# Minibinder variants against a YdhG-like domain-containing protein from Planctomycetota

Target sequence: MVSSKAKSPKEYMEQLPKDRQPTMRKLRALVRKNLPKGYVEVMRWGMLCYEVPLGKYPDTYNGEPLMYAALASQKNHYGVYLCGLYSFEEIQKTFVAEWKKRGTRLDMGKSCIRLKSWEECHEDLIADVIRAVPLKEFIAHAKSL

Starting binder sequence: MENLSKDNARYILIELKIMGQFYPKEAKEDGEYVLNFKQPEYGFTEEEKKELKDLIKLLEKYYEKR

Predicted complex (target, then binder):
Amino acid sequence: MVSSKAKSPKEYMEQLPKDRQPTMRKLRALVRKNLPKGYVEVMRWGMLCYEVPLGKYPDTYNGEPLMYAALASQKNHYGVYLCGLYSFEEIQKTFVAEWKKRGTRLDMGKSCIRLKSWEECHEDLIADVIRAVPLKEFIAHAKSL
Amino acid sequence: MENLSKDNARYILIELKIMGQFYPKEAKEDGEYVLNFKQPEYGFTEEEKKELKDLIKLLEKYYEKR
Repeated sequence: MVSSKAKSPKEYMEQLPKDRQPTMRKLRALVRKNLPKGYVEVMRWGMLCYEVPLGKYPDTYNGEPLMYAALASQKNHYGVYLCGLYSFEEIQKTFVAEWKKRGTRLDMGKSCIRLKSWEECHEDLIADVIRAVPLKEFIAHAKSL
Repeated sequence: MENLSKDNARYILIELKIMGQFYPKEAKEDGEYVLNFKQPEYGFTEEEKKELKDLIKLLEKYYEKR
């Protein structure tokens, strides 16, 4: 896994290996096009993170903004972290069922989807998950935990 | 197993932090296991070890209201 020291999303994208840049641009565009209002894109933990600003929800377990999604170019794959998927059981069940119908292998860890290439990405299914949880609903979900 | 890679330790810390948002008990238990039995294997620096200890304490505080 490669940990980035980039301080901005632009810097991160520019510093990626050239062979990784096209897929990361597509993934970033996918998230940005579908991200509900109020989440913000930042560099955190060496990844592109999409977060609930602390001003909207400051009472997190660790004092850091609540993460909704993240993207990373990693050693052997592209990591797509989707908290709307992993914390919401009905969304997860629908996503997994629809992905499997397409015949593409789903490489899913505890907190992320691992893609080898853009061609493995079911863009509409990921977009649906990204759109699924408006900021206020995600905050309410976090409060109920 | 790559116990000398800095990326392995950071990957584990990132995963535990994300897990803590949803599964704080599991994240705390996994963190304790890593701290006590796996940190040499994953090549934690002293700074990363401190980060892991601090994370375990945060998760414990959050969870202790059980």

All structures and outcomes below were computed from models of the binding interface, and none was measured.

## 1. D7A/E26I/L59V

Binder D7 grazed the target's N-terminus, E26 formed a salt bridge with target K110, and L59 rested against target Y61. Predicted binding was sharply reduced, and no reliable complex emerged. Losing the charge pair was a plausible cause, though the three mutations were not separated.

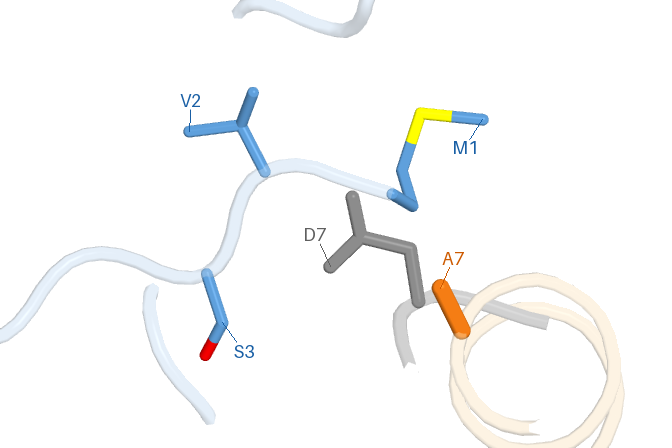
D7A beside target M1, V2 and S3, with the old side chain gray, the new one orange and target residues blue. Here and below, any dashes link polar atoms that lie close in one sampled model; a bond that most other predictions lack is treated as absent in the text.

## 2. G20I/F22S/L58V

In the binder's first helix, G20 lay near target Y61 and F22 contacted target C83 and S87; in the third, L58 met target N62. The variant had greatly reduced predicted binding and could not be placed with confidence. Serine may have left the phenyl ring's site empty, or isoleucine may have crowded the space beside Y61.

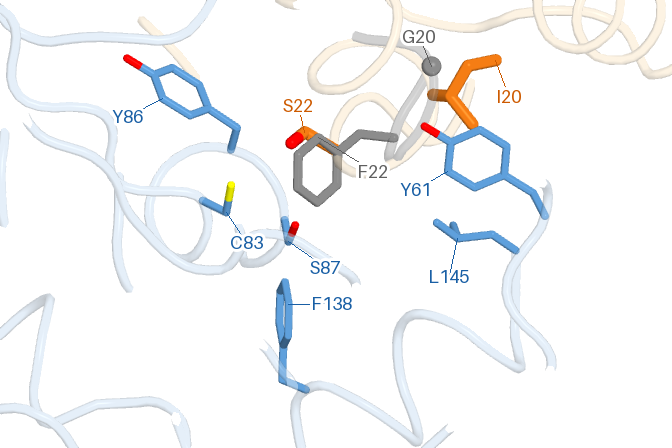
F22S and G20I with target residues including Y61, C83, S87 and F138.

## 3. E26Y

This mutation replaced only the second-helix glutamate that paired with target K110. Predicted binding was strongly reduced, leaving the binder's position uncertain. Tyrosine offers a lysine no countercharge, which suggested that the salt bridge mattered.

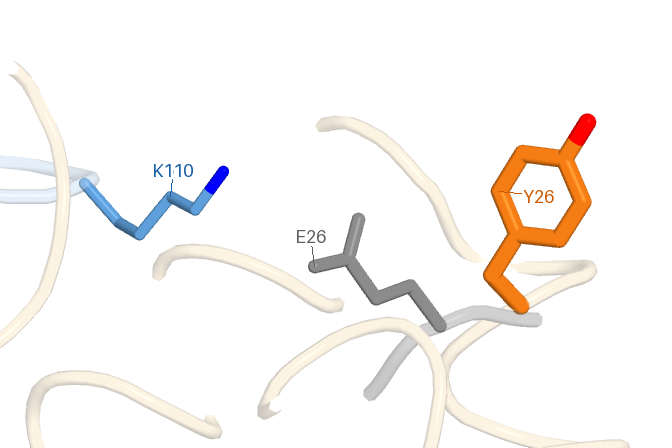
E26Y beside target K110.

## 4. M19R/Q21F

Binder M19 lay against target K110, while Q21 touched target L66 and M67 and hydrogen-bonded to the M67 backbone. The pair reduced predicted binding severely, with no dependable pose. Arginine may have repelled the lysine, and phenylalanine could not have supplied glutamine's hydrogen bond.

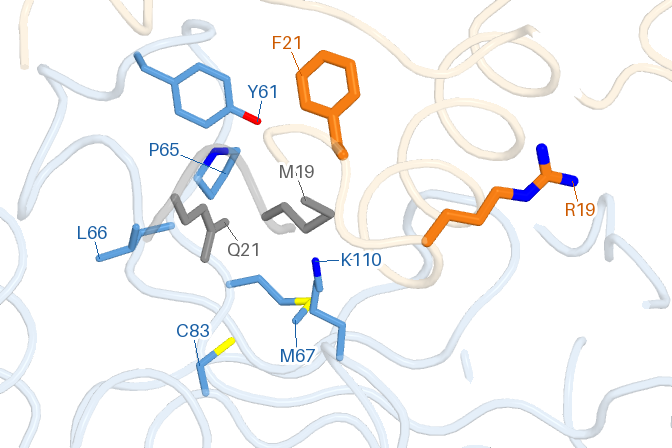
Q21F and M19R, laid onto the parent's pose, near target L66, M67 and K110.

## 5. I14L/F22A

On the first helix, I14 leaned on target W45 and F22 on target C83 and S87. A large reduction in predicted binding followed, and the modelled complex was unreliable. Removing the aromatic ring seemed the likelier cause, but leucine's different branching could also have contributed.

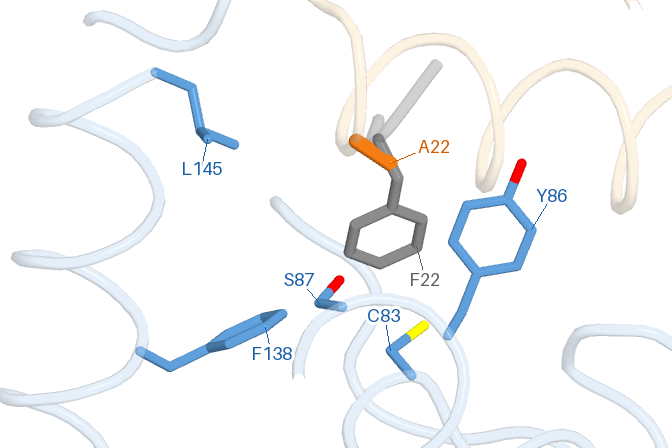
F22A among target C83, Y86, S87, F138 and L145.

## 6. M19L

Leucine replaced the first-helix methionine that contacted target K110. Predicted binding improved, and this variant became the parent sequence.

L19 kept the lysine contact. Elsewhere, binder D30 gained a salt bridge with target K110, Y11 reached target A72, and L58 reached target Y61. A shorter, less flexible hydrophobic side chain may have let the helices settle more closely against the target.

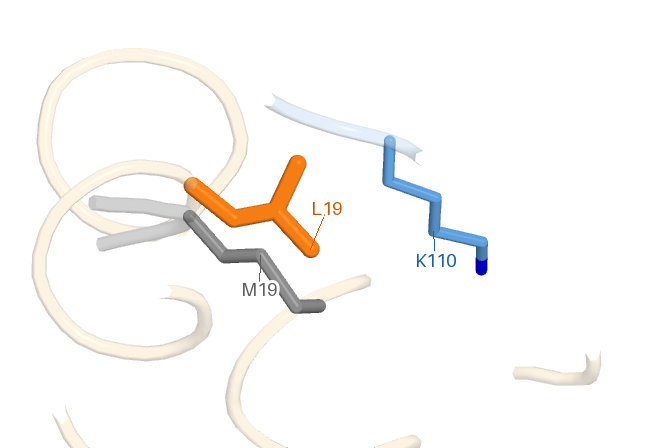
M19L beside target K110.

## 7. I14F/Q21M/Y23Q

In the new parent, I14 touched target W45 and M47, while Q21 and the loop residue Y23 hydrogen-bonded to the backbones of target M67 and Y86, respectively. Predicted binding was heavily reduced, and no convincing arrangement was found. Both bonds may have been disrupted, and the phenyl ring may have been too bulky beside W45.

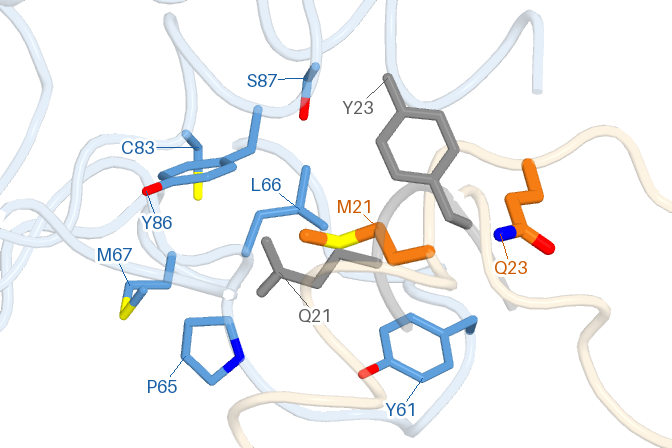
Q21M and Y23Q near target L66, M67, Y86 and S87.

## 8. Q21W/L59F

Binder Q21 sat among target Y61, L66 and M67, bonded to the M67 backbone, and binder L59 also contacted Y61. With aromatics at both positions, predicted binding was greatly reduced and the pose became doubtful. As with phenylalanine and methionine earlier, tryptophan probably could not reproduce the fit of glutamine's amide, although L59F was a possible cause too.

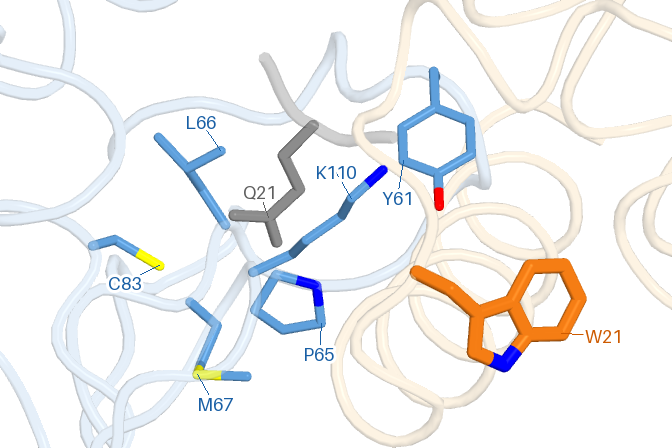
Q21W, laid onto the parent's pose, near target Y61, P65, L66 and M67.

## 9. I14W/F22L/L58Y

I14 contacted target W45 and M47, F22 nestled among target C83, S87, F138, H141 and L145, and L58 met target Y61 and N62. The mutations sharply reduced predicted binding, yielding no trustworthy complex. All three replacements were largely hydrophobic, so size and shape probably mattered somewhere among these sites.

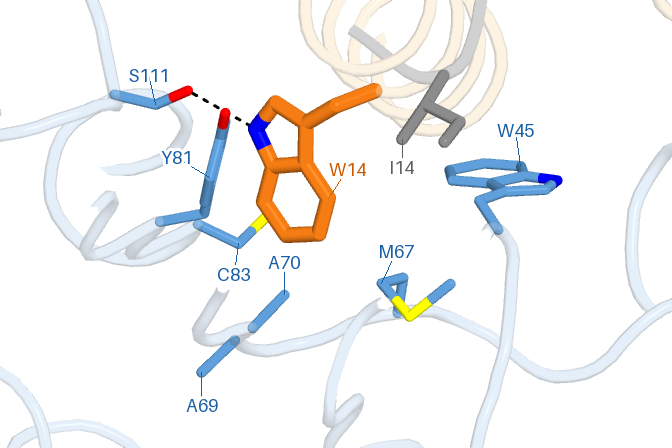
I14W near target W45, M67, Y81 and S111.

## 10. N8V/L58F/Y62T

The loop residue N8 had no consistent target partner; on the third helix, L58 touched target Y61 and N62, and binder Y62 lay against that same tyrosine. Predicted binding was much reduced, without a credible docking position. Disturbed packing around target Y61 was one possible explanation.

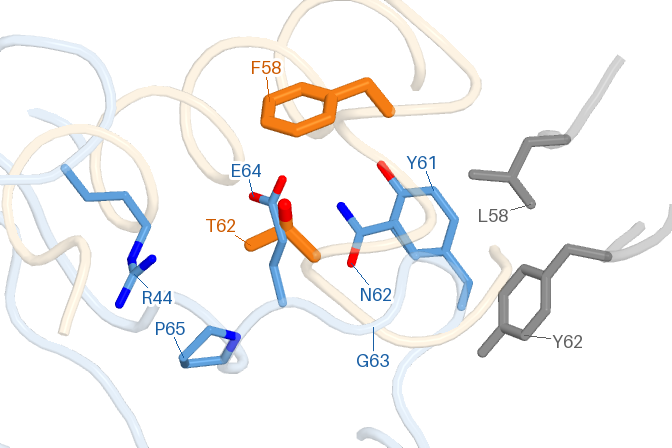
L58F and Y62T, laid onto the parent's pose, near target R44 and Y61 through P65.

## 11. Y62H/R66Q

Binder Y62 contacted target Y61, and the terminal R66 touched target L145 and hydrogen-bonded to its backbone. This pair improved predicted binding, and both mutations joined M19L in the parent sequence.

H62 and Q66 kept the same interactions, so the contacts did not explain the gain. Unlike the earlier threonine, histidine retained a flat ring, which may have suited target Y61.

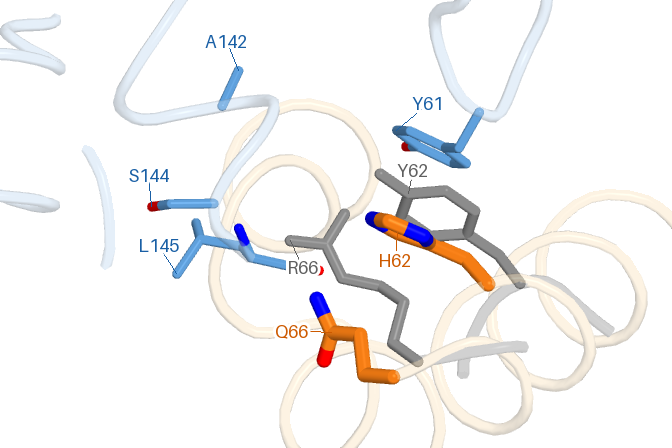
R66Q and Y62H with target Y61, A142, S144 and L145.

## 12. Y11M/F22Y

Binder Y11 lay across target M47, A72 and Q74, while F22 was surrounded by target S87, F138, H141, A142 and L145. Predicted binding was drastically reduced, and the binder had no assured placement. The added hydroxyl may have fitted poorly in F22's mostly nonpolar site, or methionine may have failed to replace Y11's broad ring.

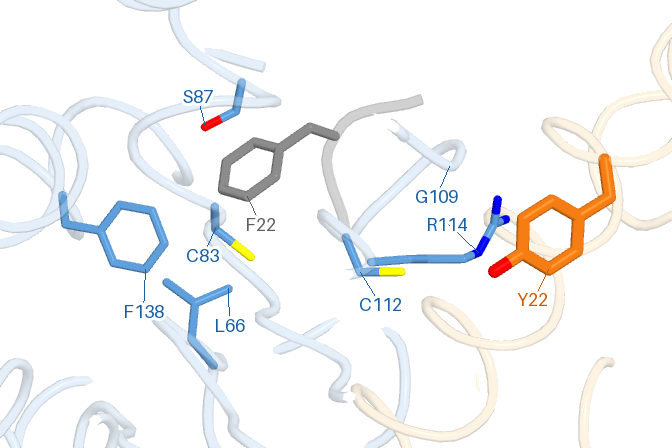
F22Y, laid onto the parent's pose, near target L66, C83, S87 and F138.

## 13. E48M

E48, on the binder's third helix, only brushed target M1. Replacing it greatly reduced predicted binding.

M48 found no lasting partner, and the binder shifted. Its F22 gained target Y86 and its P24 gained target Y61 and L145, but N3 lost target G109 and R114, and Y11 lost target M47. The cost probably came from this rearrangement, which E48's slight contact did not explain.

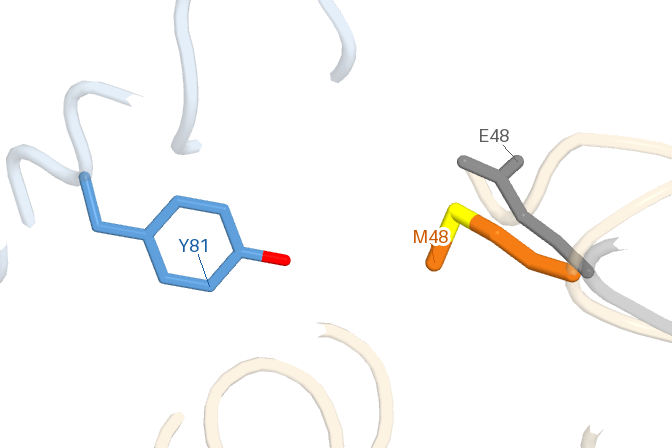
E48M, with the old binder laid onto the new pose, and target Y81.

## 14. E15D

On the first helix, E15 touched and hydrogen-bonded to target Y81. Predicted binding was essentially unchanged, and the parent sequence was kept.

The shorter D15 bonded to target S111 instead. Binder L19 lost its contact with target K110, and Q66 its bond to target L145, so gains and losses may have cancelled.

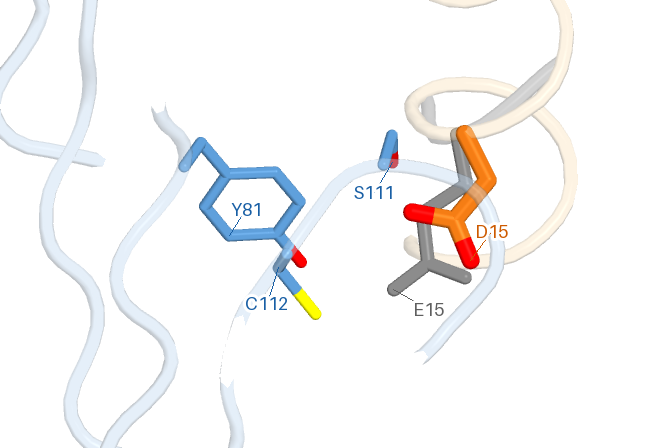
E15D near target Y81, S111 and C112.

## 15. D7E

The binder's loop residue D7 hydrogen-bonded to the backbone of target K75. Lengthening it left predicted binding about unchanged, and the mutation was not retained.

E7 contacted target Q74, K75 and H77, bonding to H77 and to the backbones of K75 and N76. The cost of ordering and desolvating a flexible, charged side chain may have offset these extra interactions.

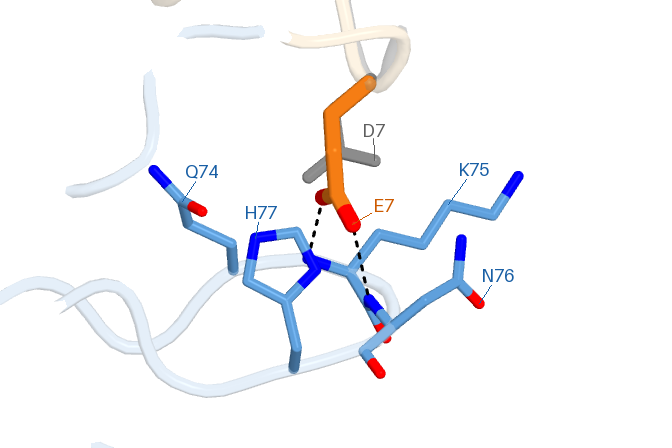
D7E beside target Q74, K75, N76 and H77.

## 16. N3G/R10H/E15D

Binder N3 touched target G109 and K110 and bonded through its backbone to target R114. R10 skimmed target M1 and S3, and E15 bonded to target Y81. Predicted binding was improved, and all three mutations entered the parent sequence.

G3 kept the R114 bond and added a backbone-to-backbone hydrogen bond with K110, perhaps allowed by glycine's flexibility. H10 settled against target S3 and W45 and bonded to the W45 backbone. D15 switched to target S111, while binder K17 lost a salt bridge with target E64. Since E15D alone had been neutral, the gain probably involved N3G, R10H or the combination.

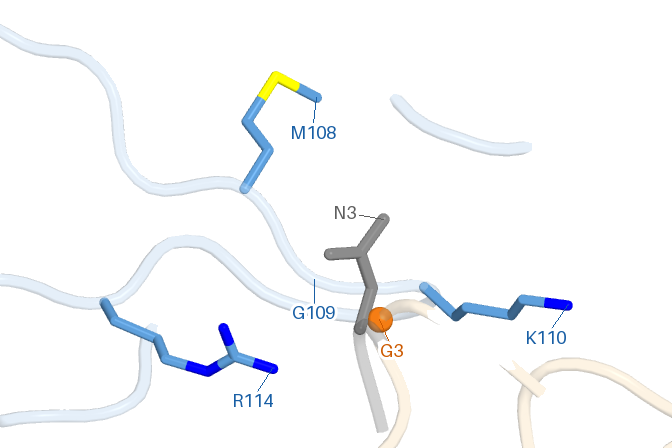
N3G near target M108, G109, K110 and R114.

## 17. G3D/D15E/Q66R

The backbone of G3 bonded to target K110 and R114, D15 bonded to target S111, and Q66 held target L145. This variant showed reduced predicted binding and was set aside.

D3 made no persistent contact, E15 bonded to the K110 backbone, and R66 preserved the L145 interactions. Losing the backbone bonds at position 3 seemed the likeliest cause, though G3D was not tested alone.

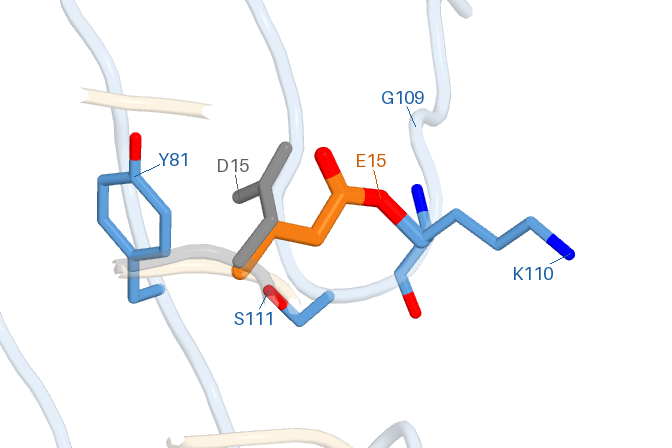
D15E near target Y81, G109, K110 and S111.

## 18. D7L/Y11K

Binder D7 made only glancing contact with target Q74, K75 and H77, whereas Y11 rested on target M47 and Q74. Predicted binding was reduced by a wide margin.

L7 merely grazed K75, K11 kept Q74 but lost M47, and binder H10 no longer packed against target W45. Lysine was probably a poor substitute for an aromatic ring beside methionine, although D7L may have shared the cost.

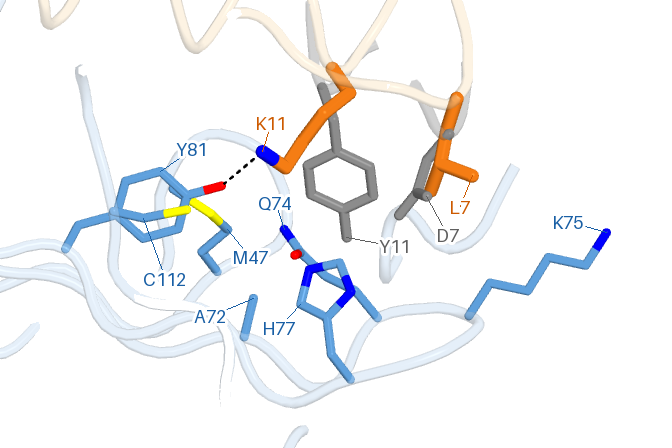
Y11K and D7L near target M47, A72, Q74, K75 and H77.

## The resulting design

Variant 16 was the best overall, carrying N3G/R10H/E15D/M19L/Y62H/R66Q. Its predicted binding was greatly improved over the start, and its interface was modelled with confidence.

Final binder sequence: MEGLSKDNAHYILIDLKILGQFYPKEAKEDGEYVLNFKQPEYGFTEEEKKELKDLIKLLEKHYEKQ

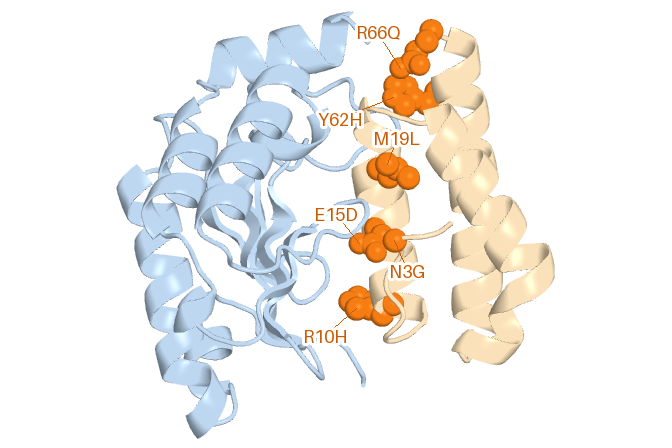
The final complex, with the target pale blue, the binder pale orange and side chains that differ from the start as orange spheres.

## What the predictions favored

The binder's first helix carried much of the interface. The predictions favored branched aliphatic side chains at I14 and I18 against target W45 and nearby methionines, an aromatic Y11 over target M47, the Q21 amide at the target M67 backbone, and F22 in the site lined by target C83, F138 and L145. Every variant altering position 11, 14, 21 or 22 had much weaker predicted binding, though always alongside other mutations; I18 was never varied.

Around target K110 and S111, the models favored acidic E26 and D30, leucine at position 19, and a backbone able to hydrogen-bond at position 3, as with glycine. Either acid was tolerated at position 15. On the third helix, L58, L59 and the H62 ring covered target Y61, while H10 and Q66 reached target W45 and L145.

The predictions argued against giving up the E26 charge or placing methionine at position 48, and more tentatively against bulky aromatics at 14, 21, 58 and 59, positive charges at 11 and 19, and aspartate at 3. They favored modest substitutions around an intact central interface.